# Nanobody mutations against an Actinomycetota HTH cro/C1-type protein

The target is an HTH cro/C1-type (helix-turn-helix) domain-containing protein from Actinomycetota; the sequence may represent just one of its domains.

Target sequence: MAKSTKVVGLDWLYRKMDEHEYSSLQAVAEACDLNRGNLYRYFTFETRPSIEVLPKLCSGLNASPLEVLTALGIQFD

Starting nanobody (VHH, 114 residues): QVQLVESGGGLVQVGGSLRLSCVVSGSVSSLDFIGWYRQAPGKRREMVADILPNGHIFYAGSVKGRFTISRDNAKKTSYLQMNNVKPEDTGVYYCRLDSDPDYWGQGTQVTVSS

Computed backbone of the complex, before any changes:
């Protein structure tokens, strides 16, 4: 089985923030046109986002749908 | 039902220090998602410091190393310690509690003079 540990959840989000020089979770929320509290809950797996959230995350974080879904805890094996 | 009241603002000389307080009252379970924002004349309101529910803290680059956010959940109070203040720190400072919906205080004026 593949042994690389994928970065998911908030750890993934923090990496994306560093890559794009977002200085806060609020800045990410504004870039994605999402609520900051919901953004936190998506990446801590407390709330499952609706499918309409995916394009906003992809655009604001310049990430593919596969990368975003993986970061949200969806496994593709 | 939830009210935020800022205090501690005022006039401070360049290089000086000031401590702001935000007292939260009403039906609130925690201050786990609380922050400080500021608005200078003619500018948009900007994040100064944010505490996330997991304890992670963000600071605006312009204040990092000079300002410190903290909270005391028992007292339902958040603090913003402002050290080595600069003229660009002048503005109205607001506390924010994100509990869906967001709650904001009415603001406290900070004026940095030379």
């Amino acid at each position: 089985m593949a042994k690389s540990t994928k970065v998911v959840g908030l750890d993934w989000l923090y990496r994306k923030m560093d890559e794009h020089e977002y200085s806060s979770l609020q800045a990410v929320a504004e870039a994605c046109d999402l609520n900051r509290g919901n953004l936190y809950r998506y990446f801590t797996f407390e709330t499952r986002p609706s499918i309409e959230v995916l394009p906003k995350l992809c655009s604001g974080l310049n990430a593919s749908p596969l990368e975003v879904l993986t970061a949200l805890g969806i496994q593709f094996d | 039902q939830v009210q935020l009241v800022e205090s501690g603002g005022g006039l401070v000389q360049v290089g000086g220090s000031l401590r702001l307080s935000c007292v939260v009252s009403g039906s609130v379970s925690s201050l786990d998602f609380i922050g400080w924002y500021r608005q200078a004349p003619g500018k948009r309101r900007e994040m100064v410091a944010d505490i996330l529910p997991n304890g992670h803290i963000f600071y605006a680059g312009s204040v990092k190393g000079r300002f410190t956010i903290s909270r005391d959940n028992a007292k339902k109070t958040s603090y913003l310690q402002m050290n080595n203040v600069k003229p660009e720190d002048t503005g109205v400072y607001y506390c924010r509690l994100d509990s869906d919906p967001d709650y904001w205080g009415q603001g406290t004026q900070v004026t940095v003079s030379s």

The site is mostly helical, combining the target's hydrophobic Leu10, Tyr14, Met17, Leu25 and Tyr40 with Gln26, Gly37 and the basic Arg36 and Arg41. Its loops contribute Ser23, Ser24 and Asn35. Numbering runs sequentially along each chain and follows no antibody scheme.

All structures and binding effects here are computed, and none is measured. Each mutant is made from the best nanobody so far, called the reference, and compared with it.

## F33E and D98H

Together, F33E and D98H are predicted to weaken binding greatly. In the reference, Phe33 of CDR1 lies against the target's Arg36, Gly37 and Tyr40. Asp98 of CDR3 forms a salt bridge with that arginine and a hydrogen bond to the glycine's backbone. The mutant has no reliable binding pose, and losing either the ring or the acid could be responsible.

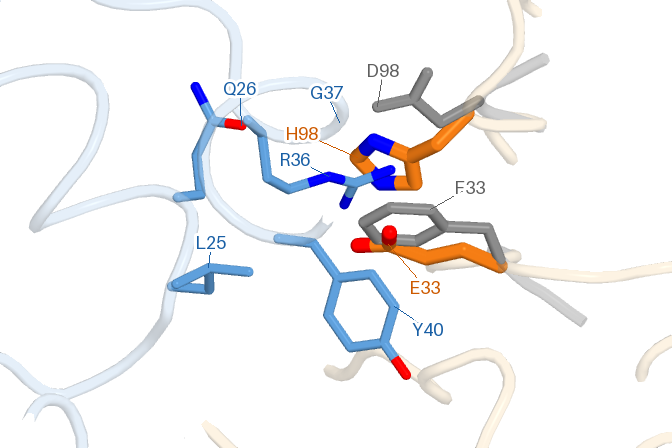
F33E and D98H overlaid on the earlier pose near target Arg36, Gly37 and Tyr40, with old side chains gray, new ones orange and target residues blue. The close-ups each come from a single predicted structure, whose polar contacts are dashed; the discussion ignores those that don't recur across predictions.

## P53I

With P53I, the modelled interaction gets much weaker. Pro53 in CDR2 rests against the target's Tyr40, whereas the isoleucine mutant cannot be placed with confidence. Isoleucine is also nonpolar, so proline's compact shape or its restraint on the backbone probably matters.

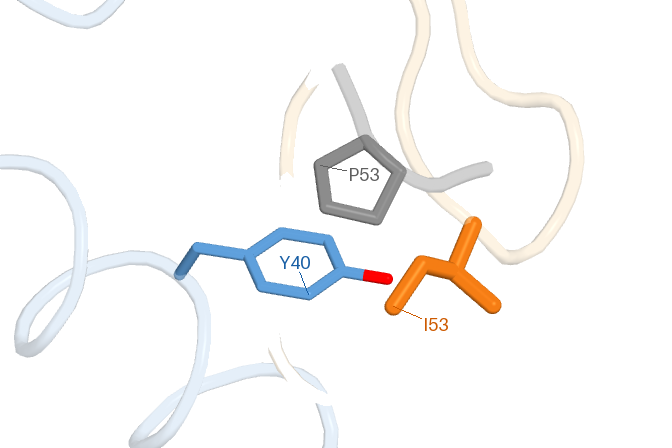
P53I beside the target's Tyr40.

## N54D and P101G

The combination of N54D and P101G is predicted to strengthen binding. In CDR2, Asp54 keeps asparagine's hydrogen bond to the target's Tyr14 and its backbone hydrogen bond to Tyr40, and adds contact with Leu10. The nanobody's Leu52 now reaches that same Tyr14. Position 101 in CDR3 makes no lasting contact as either residue.

A carboxylate may accept the tyrosine's hydrogen bond better than an amide does, though glycine could also help by freeing CDR3. Both mutations enter the reference.

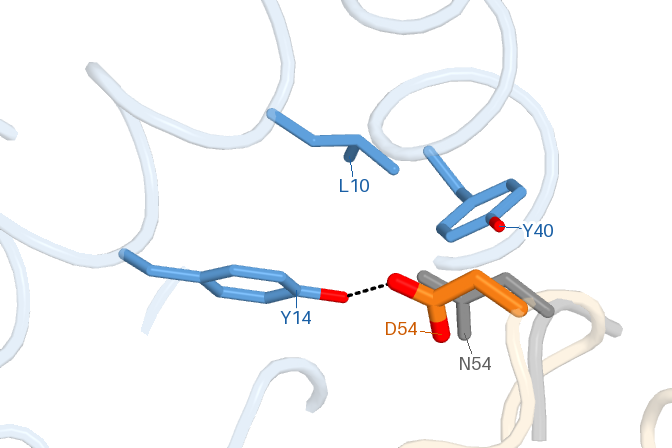
N54D with the target's Leu10, Tyr14 and Tyr40.

## P53A and D98Y

Pairing P53A with D98Y makes the modelled interaction far weaker, leaving no dependable pose. Alanine trims away the ring that meets the target's Tyr40, while tyrosine puts a bulky, neutral group where Asp98 pairs with the target's Arg36. Their separate costs are unknown.

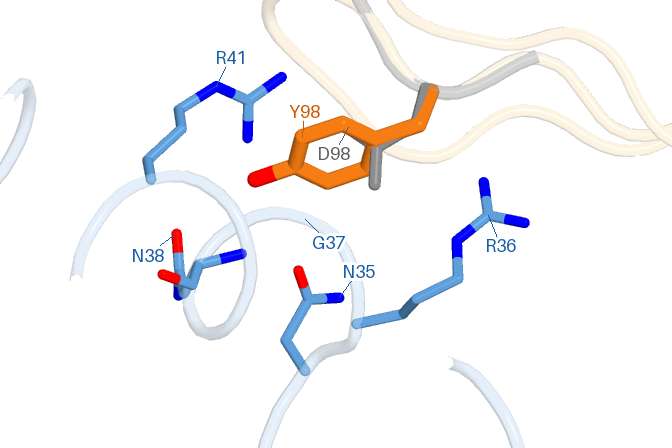
D98Y overlaid on the earlier pose near target Arg36, Gly37 and Arg41.

## L52W and D54M

A large weakening of binding is predicted for L52W with D54M. Leu52 in CDR2 fits among the target's Tyr14, Leu25 and Tyr40, where tryptophan may be too big. Methionine removes the carboxylate from position 54, next to the same tyrosines. No convincing complex emerges.

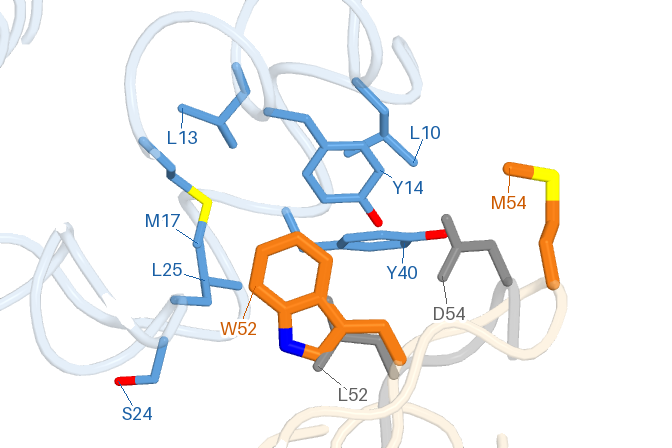
L52W and D54M among the target's Leu10, Tyr14, Leu25 and Tyr40.

## D54M

D54M alone is also predicted to weaken binding sharply, so the tryptophan is not needed for that effect. Again the pose is unresolved. Methionine might suit the target's Leu10, but it is a poor hydrogen-bond partner for Tyr14, which suggests that this position needs a short polar side chain.

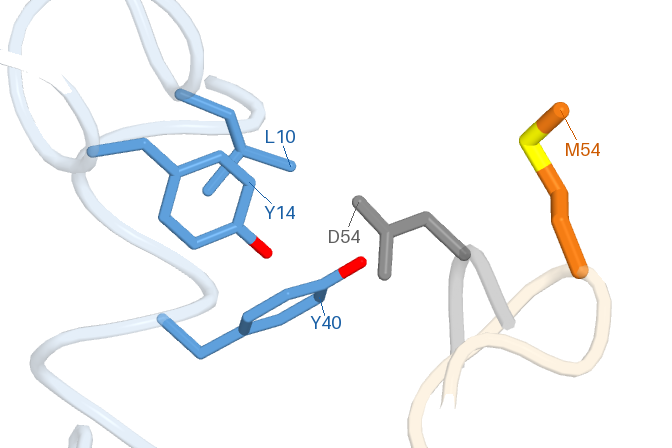
D54M overlaid on the earlier pose beside target Leu10, Tyr14 and Tyr40.

## P53G and D54G

The modelled interaction gets much weaker when P53G and D54G are combined, and no trustworthy pose remains. The mutations strip away the side chains that meet the target's Leu10, Tyr14 and Tyr40. Adjacent glycines may also loosen the CDR2 backbone, which itself hydrogen-bonds to the last of these.

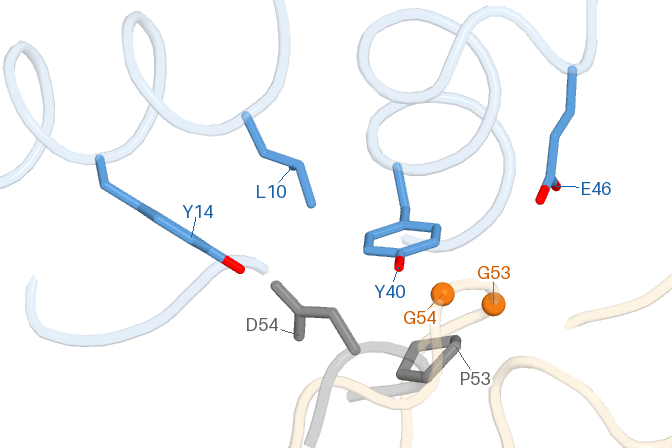
P53G and D54G near the target's Leu10, Tyr14 and Tyr40.

## F33Y and D50Y

F33Y with D50Y is predicted to weaken binding severely. Position 33 keeps its ring and gains a hydroxyl, while position 50 in CDR2 loses the charge for its salt bridge to the target's Arg36. With no settled pose, crowding around that arginine and the missing charge are both plausible causes.

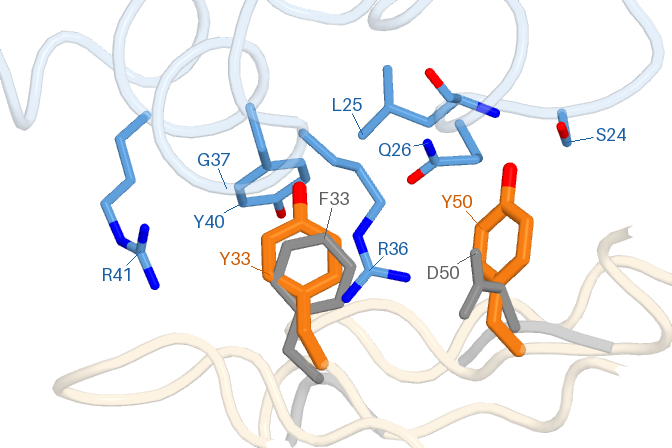
F33Y and D50Y overlaid on the earlier pose near target Arg36, Gly37 and Tyr40.

## D100G

D100G is predicted to strengthen binding greatly and is carried forward. Neither aspartate nor glycine at this CDR3 position holds a steady contact, but the interface shifts elsewhere. Framework Tyr37 gains a hydrogen bond to the target's Gln26, and framework Met47 moves from the target's Ser24 to that glutamine. Asp50 now lies against the target's Arg36, while Asp98 gives up its salt bridge there.

In this new reference, Asp98 pairs with the target's Arg41, and Asp102 hydrogen-bonds to the target's Asn35. Glycine's flexibility, or the removal of a charge, may let CDR3 settle more favorably.

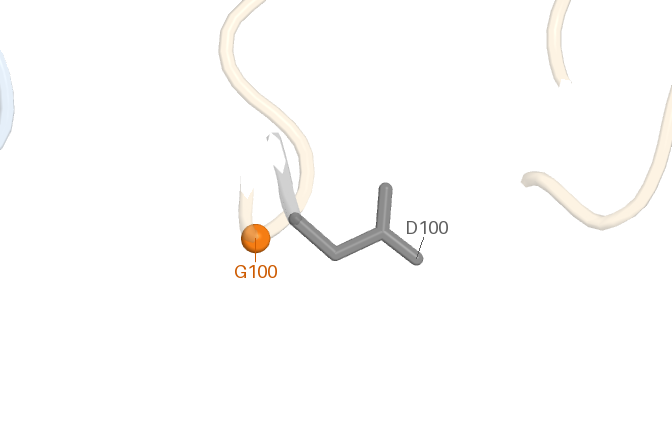
D100G, with no target residue close enough to draw.

## S30G

With S30G, the modelled interaction is essentially unchanged. This CDR1 position has no persistent contact before or after, so the serine hydroxyl seems to contribute little. The reference keeps Ser30.

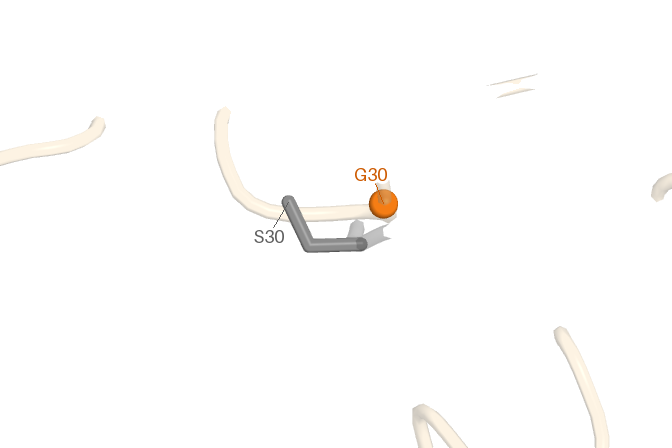
S30G, with no target residue near enough to show.

## F33M and D102P

Combining F33M and D102P makes the modelled interaction much weaker. Met33 still meets the target's Arg36 and Tyr40, but trades Gly37 for Leu25. In CDR3, Pro102 loses the hydrogen bond to the target's Asn35.

Asp98 switches from the target's Arg41 back to Arg36, Met47 leaves the target's Gln26, and Asp50 loses its close packing with the target's Arg36. A new contact between Phe58 and the target's Ser23 apparently cannot compensate. Either mutation could be undoing the arrangement seen after D100G.

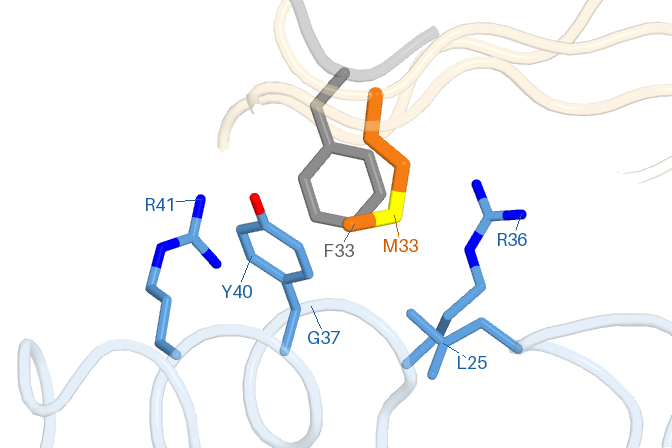
F33M among the target's Leu25, Arg36, Gly37 and Tyr40.

## D98K

D98K is predicted to weaken binding drastically, and the nanobody no longer adopts a clear pose. Lysine reverses the charge that pairs with the target's Arg41, probably turning attraction into repulsion on a surface that also carries Arg36.

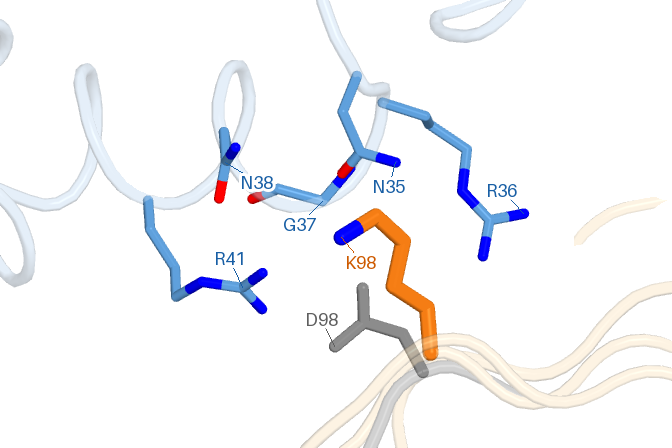
D98K overlaid on the earlier pose near target Asn35, Arg36 and Arg41.

## F58Y and D98E

For F58Y with D98E, the modelled interaction gets far weaker. In CDR2, Tyr58 retains phenylalanine's contacts with the target's Met17 and Ser24 but loses Tyr14. Glu98 preserves the salt bridge to the target's Arg41.

Elsewhere, Phe33 leaves the target's Gly37, Asp50 packs less closely with the target's Arg36, and Asp102 loses its hydrogen bond to the target's Asn35. The added hydroxyl or the longer acid may push neighbors out of position, conservative as both mutations look.

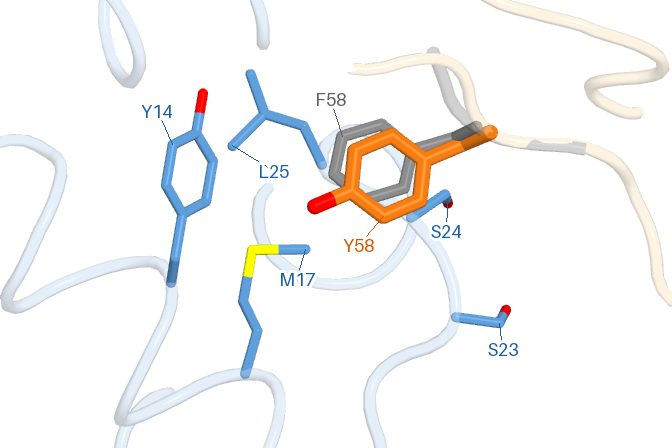
F58Y beside the target's Tyr14, Met17 and Ser24.

## L52F and Y59P

Binding is predicted to weaken greatly with L52F and Y59P, and the pose becomes uncertain. Phenylalanine may overfill leucine's space among the target's Tyr14, Leu25 and Tyr40. Tyr59 only grazes the target's Ser23, but proline there could distort the backbone at the end of CDR2.

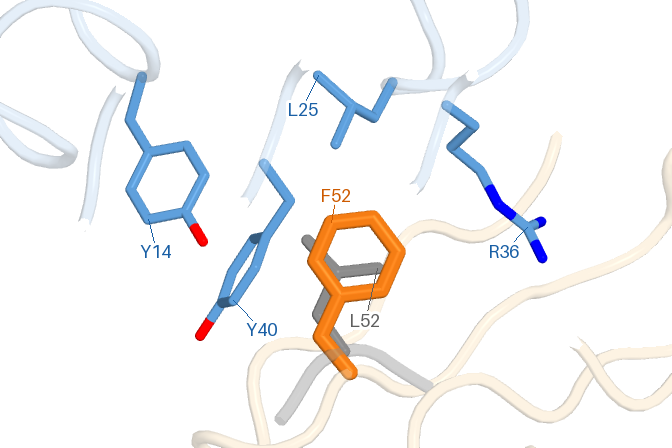
L52F among the target's Tyr14, Leu25 and Tyr40.

## F33L and D54N

F33L plus D54N yields a much weaker modelled interaction, without a credible pose. Leucine replaces the flat ring against the target's Arg36, Gly37 and Tyr40. Asparagine restores the starting residue at position 54, removing the charge beside the target's Tyr14.

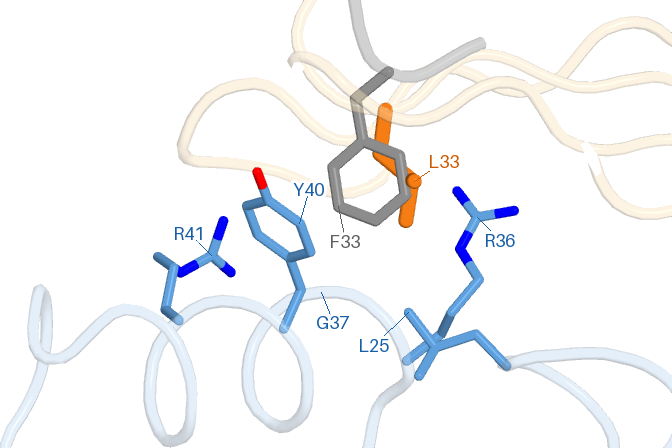
F33L near the target's Arg36, Gly37 and Tyr40.

## F33L

On its own, F33L is still predicted to weaken binding greatly, although this mutant keeps a pose. Leu33 touches the same target residues as phenylalanine and adds a backbone hydrogen bond to the target's Arg36. However, Met47 loses contact with the target's Gln26, Asp54 packs less closely with the target's Tyr14, and Asp102 loses the target's Asn35.

The phenyl ring seems to seat the wider interface in a way leucine cannot. The surviving pose also suggests that D54N adds to the damage in the double mutant.

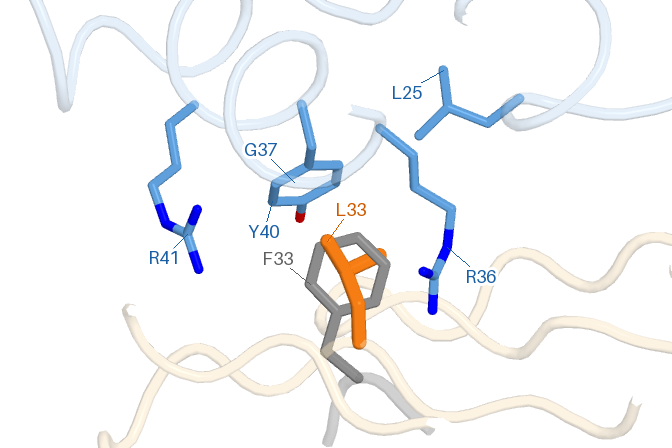
F33L with the target's Leu25, Arg36, Gly37 and Tyr40.

## L31I and S99F

With L31I and S99F, the modelled interaction gets stronger, and both join the reference. Neither position 31 in CDR1 nor position 99 in CDR3 touches the target steadily, before or after. The contacts do not explain the gain; an effect on loop shape is possible from either mutation.

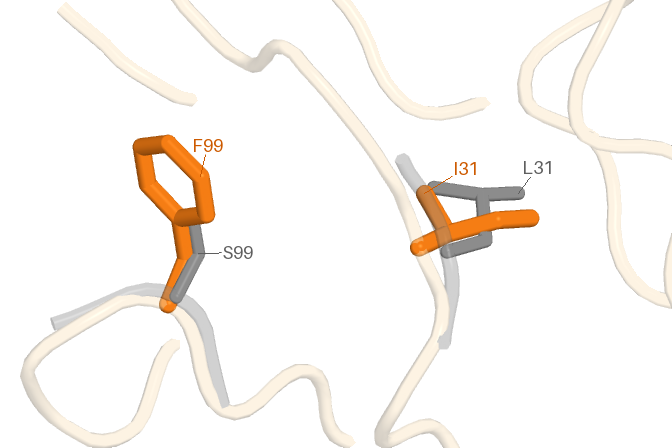
L31I and S99F, with no target residue close enough to draw.

## F33S and D50N

F33S together with D50N is predicted to weaken binding heavily, and no reliable pose is found. Serine removes the ring lying against the target's Arg36, Gly37 and Tyr40, while asparagine keeps the shape of Asp50 but cannot form its salt bridge. The arginine thus loses both nonpolar cover and a countercharge, and either loss may matter.

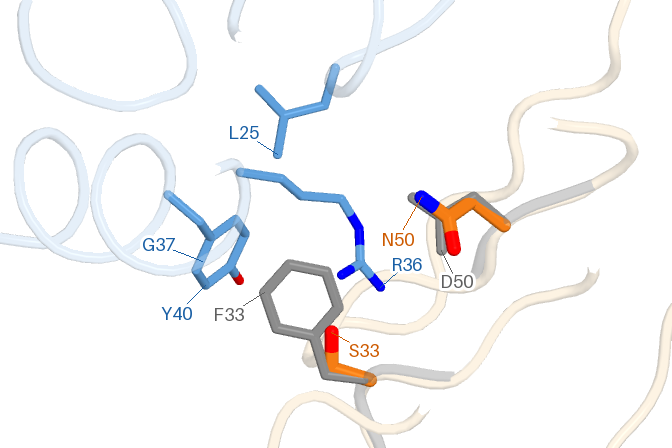
F33S and D50N overlaid on the earlier pose near target Arg36, Gly37 and Tyr40.

## The final design

The best design overall carries L31I, N54D, S99F, D100G and P101G. It has a confidently modelled interface and is predicted to bind far more strongly than the starting nanobody.

Final sequence: QVQLVESGGGLVQVGGSLRLSCVVSGSVSSIDFIGWYRQAPGKRREMVADILPDGHIFYAGSVKGRFTISRDNAKKTSYLQMNNVKPEDTGVYYCRLDFGGDYWGQGTQVTVSS

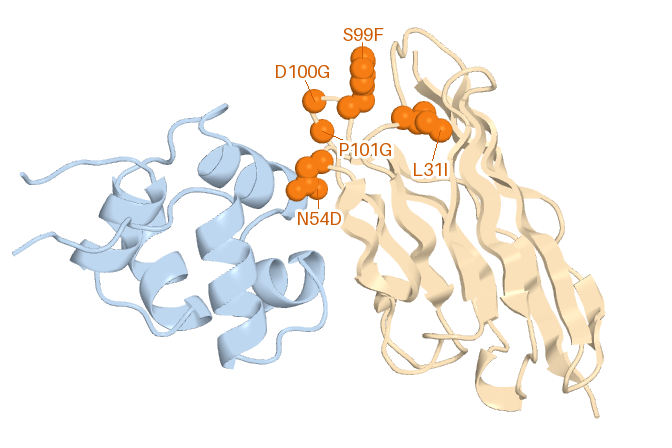
The whole final complex, with the target pale blue, the nanobody pale orange and side chains that differ from the start as orange spheres.

## What this target wants from a binder

The predictions favor closely fitted nonpolar side chains: Phe33 against the target's Arg36, Gly37 and Tyr40, and Leu52 and Pro53 around that tyrosine. His56 meets the target's Tyr14, and Phe58 covers the target's Met17 and Ser24. Direct evidence is strongest for Phe33 and Pro53, since Leu52 and Phe58 change only in double mutants and His56 is untested.

They also favor short acids: Asp50 for the target's Arg36, Asp54 for its Tyr14, Asp98 for its Arg41 and Asp102 for its Asn35. Tyr37, Met47 and Arg96 engage the target's Gln26 but are never mutated, and Arg96 also sits close to the like charge of the target's Arg36.

The predictions argue against replacing Phe33 or Pro53, making position 54 nonpolar, or putting a positive charge at 98. Extra bulk at 50, 52 and 58 is suspect, on the evidence of double mutants only. They favor keeping the contact residues nearly intact and varying the loop positions beside them, especially 99 to 101 in CDR3, where glycine at 100 gives the clearest gain.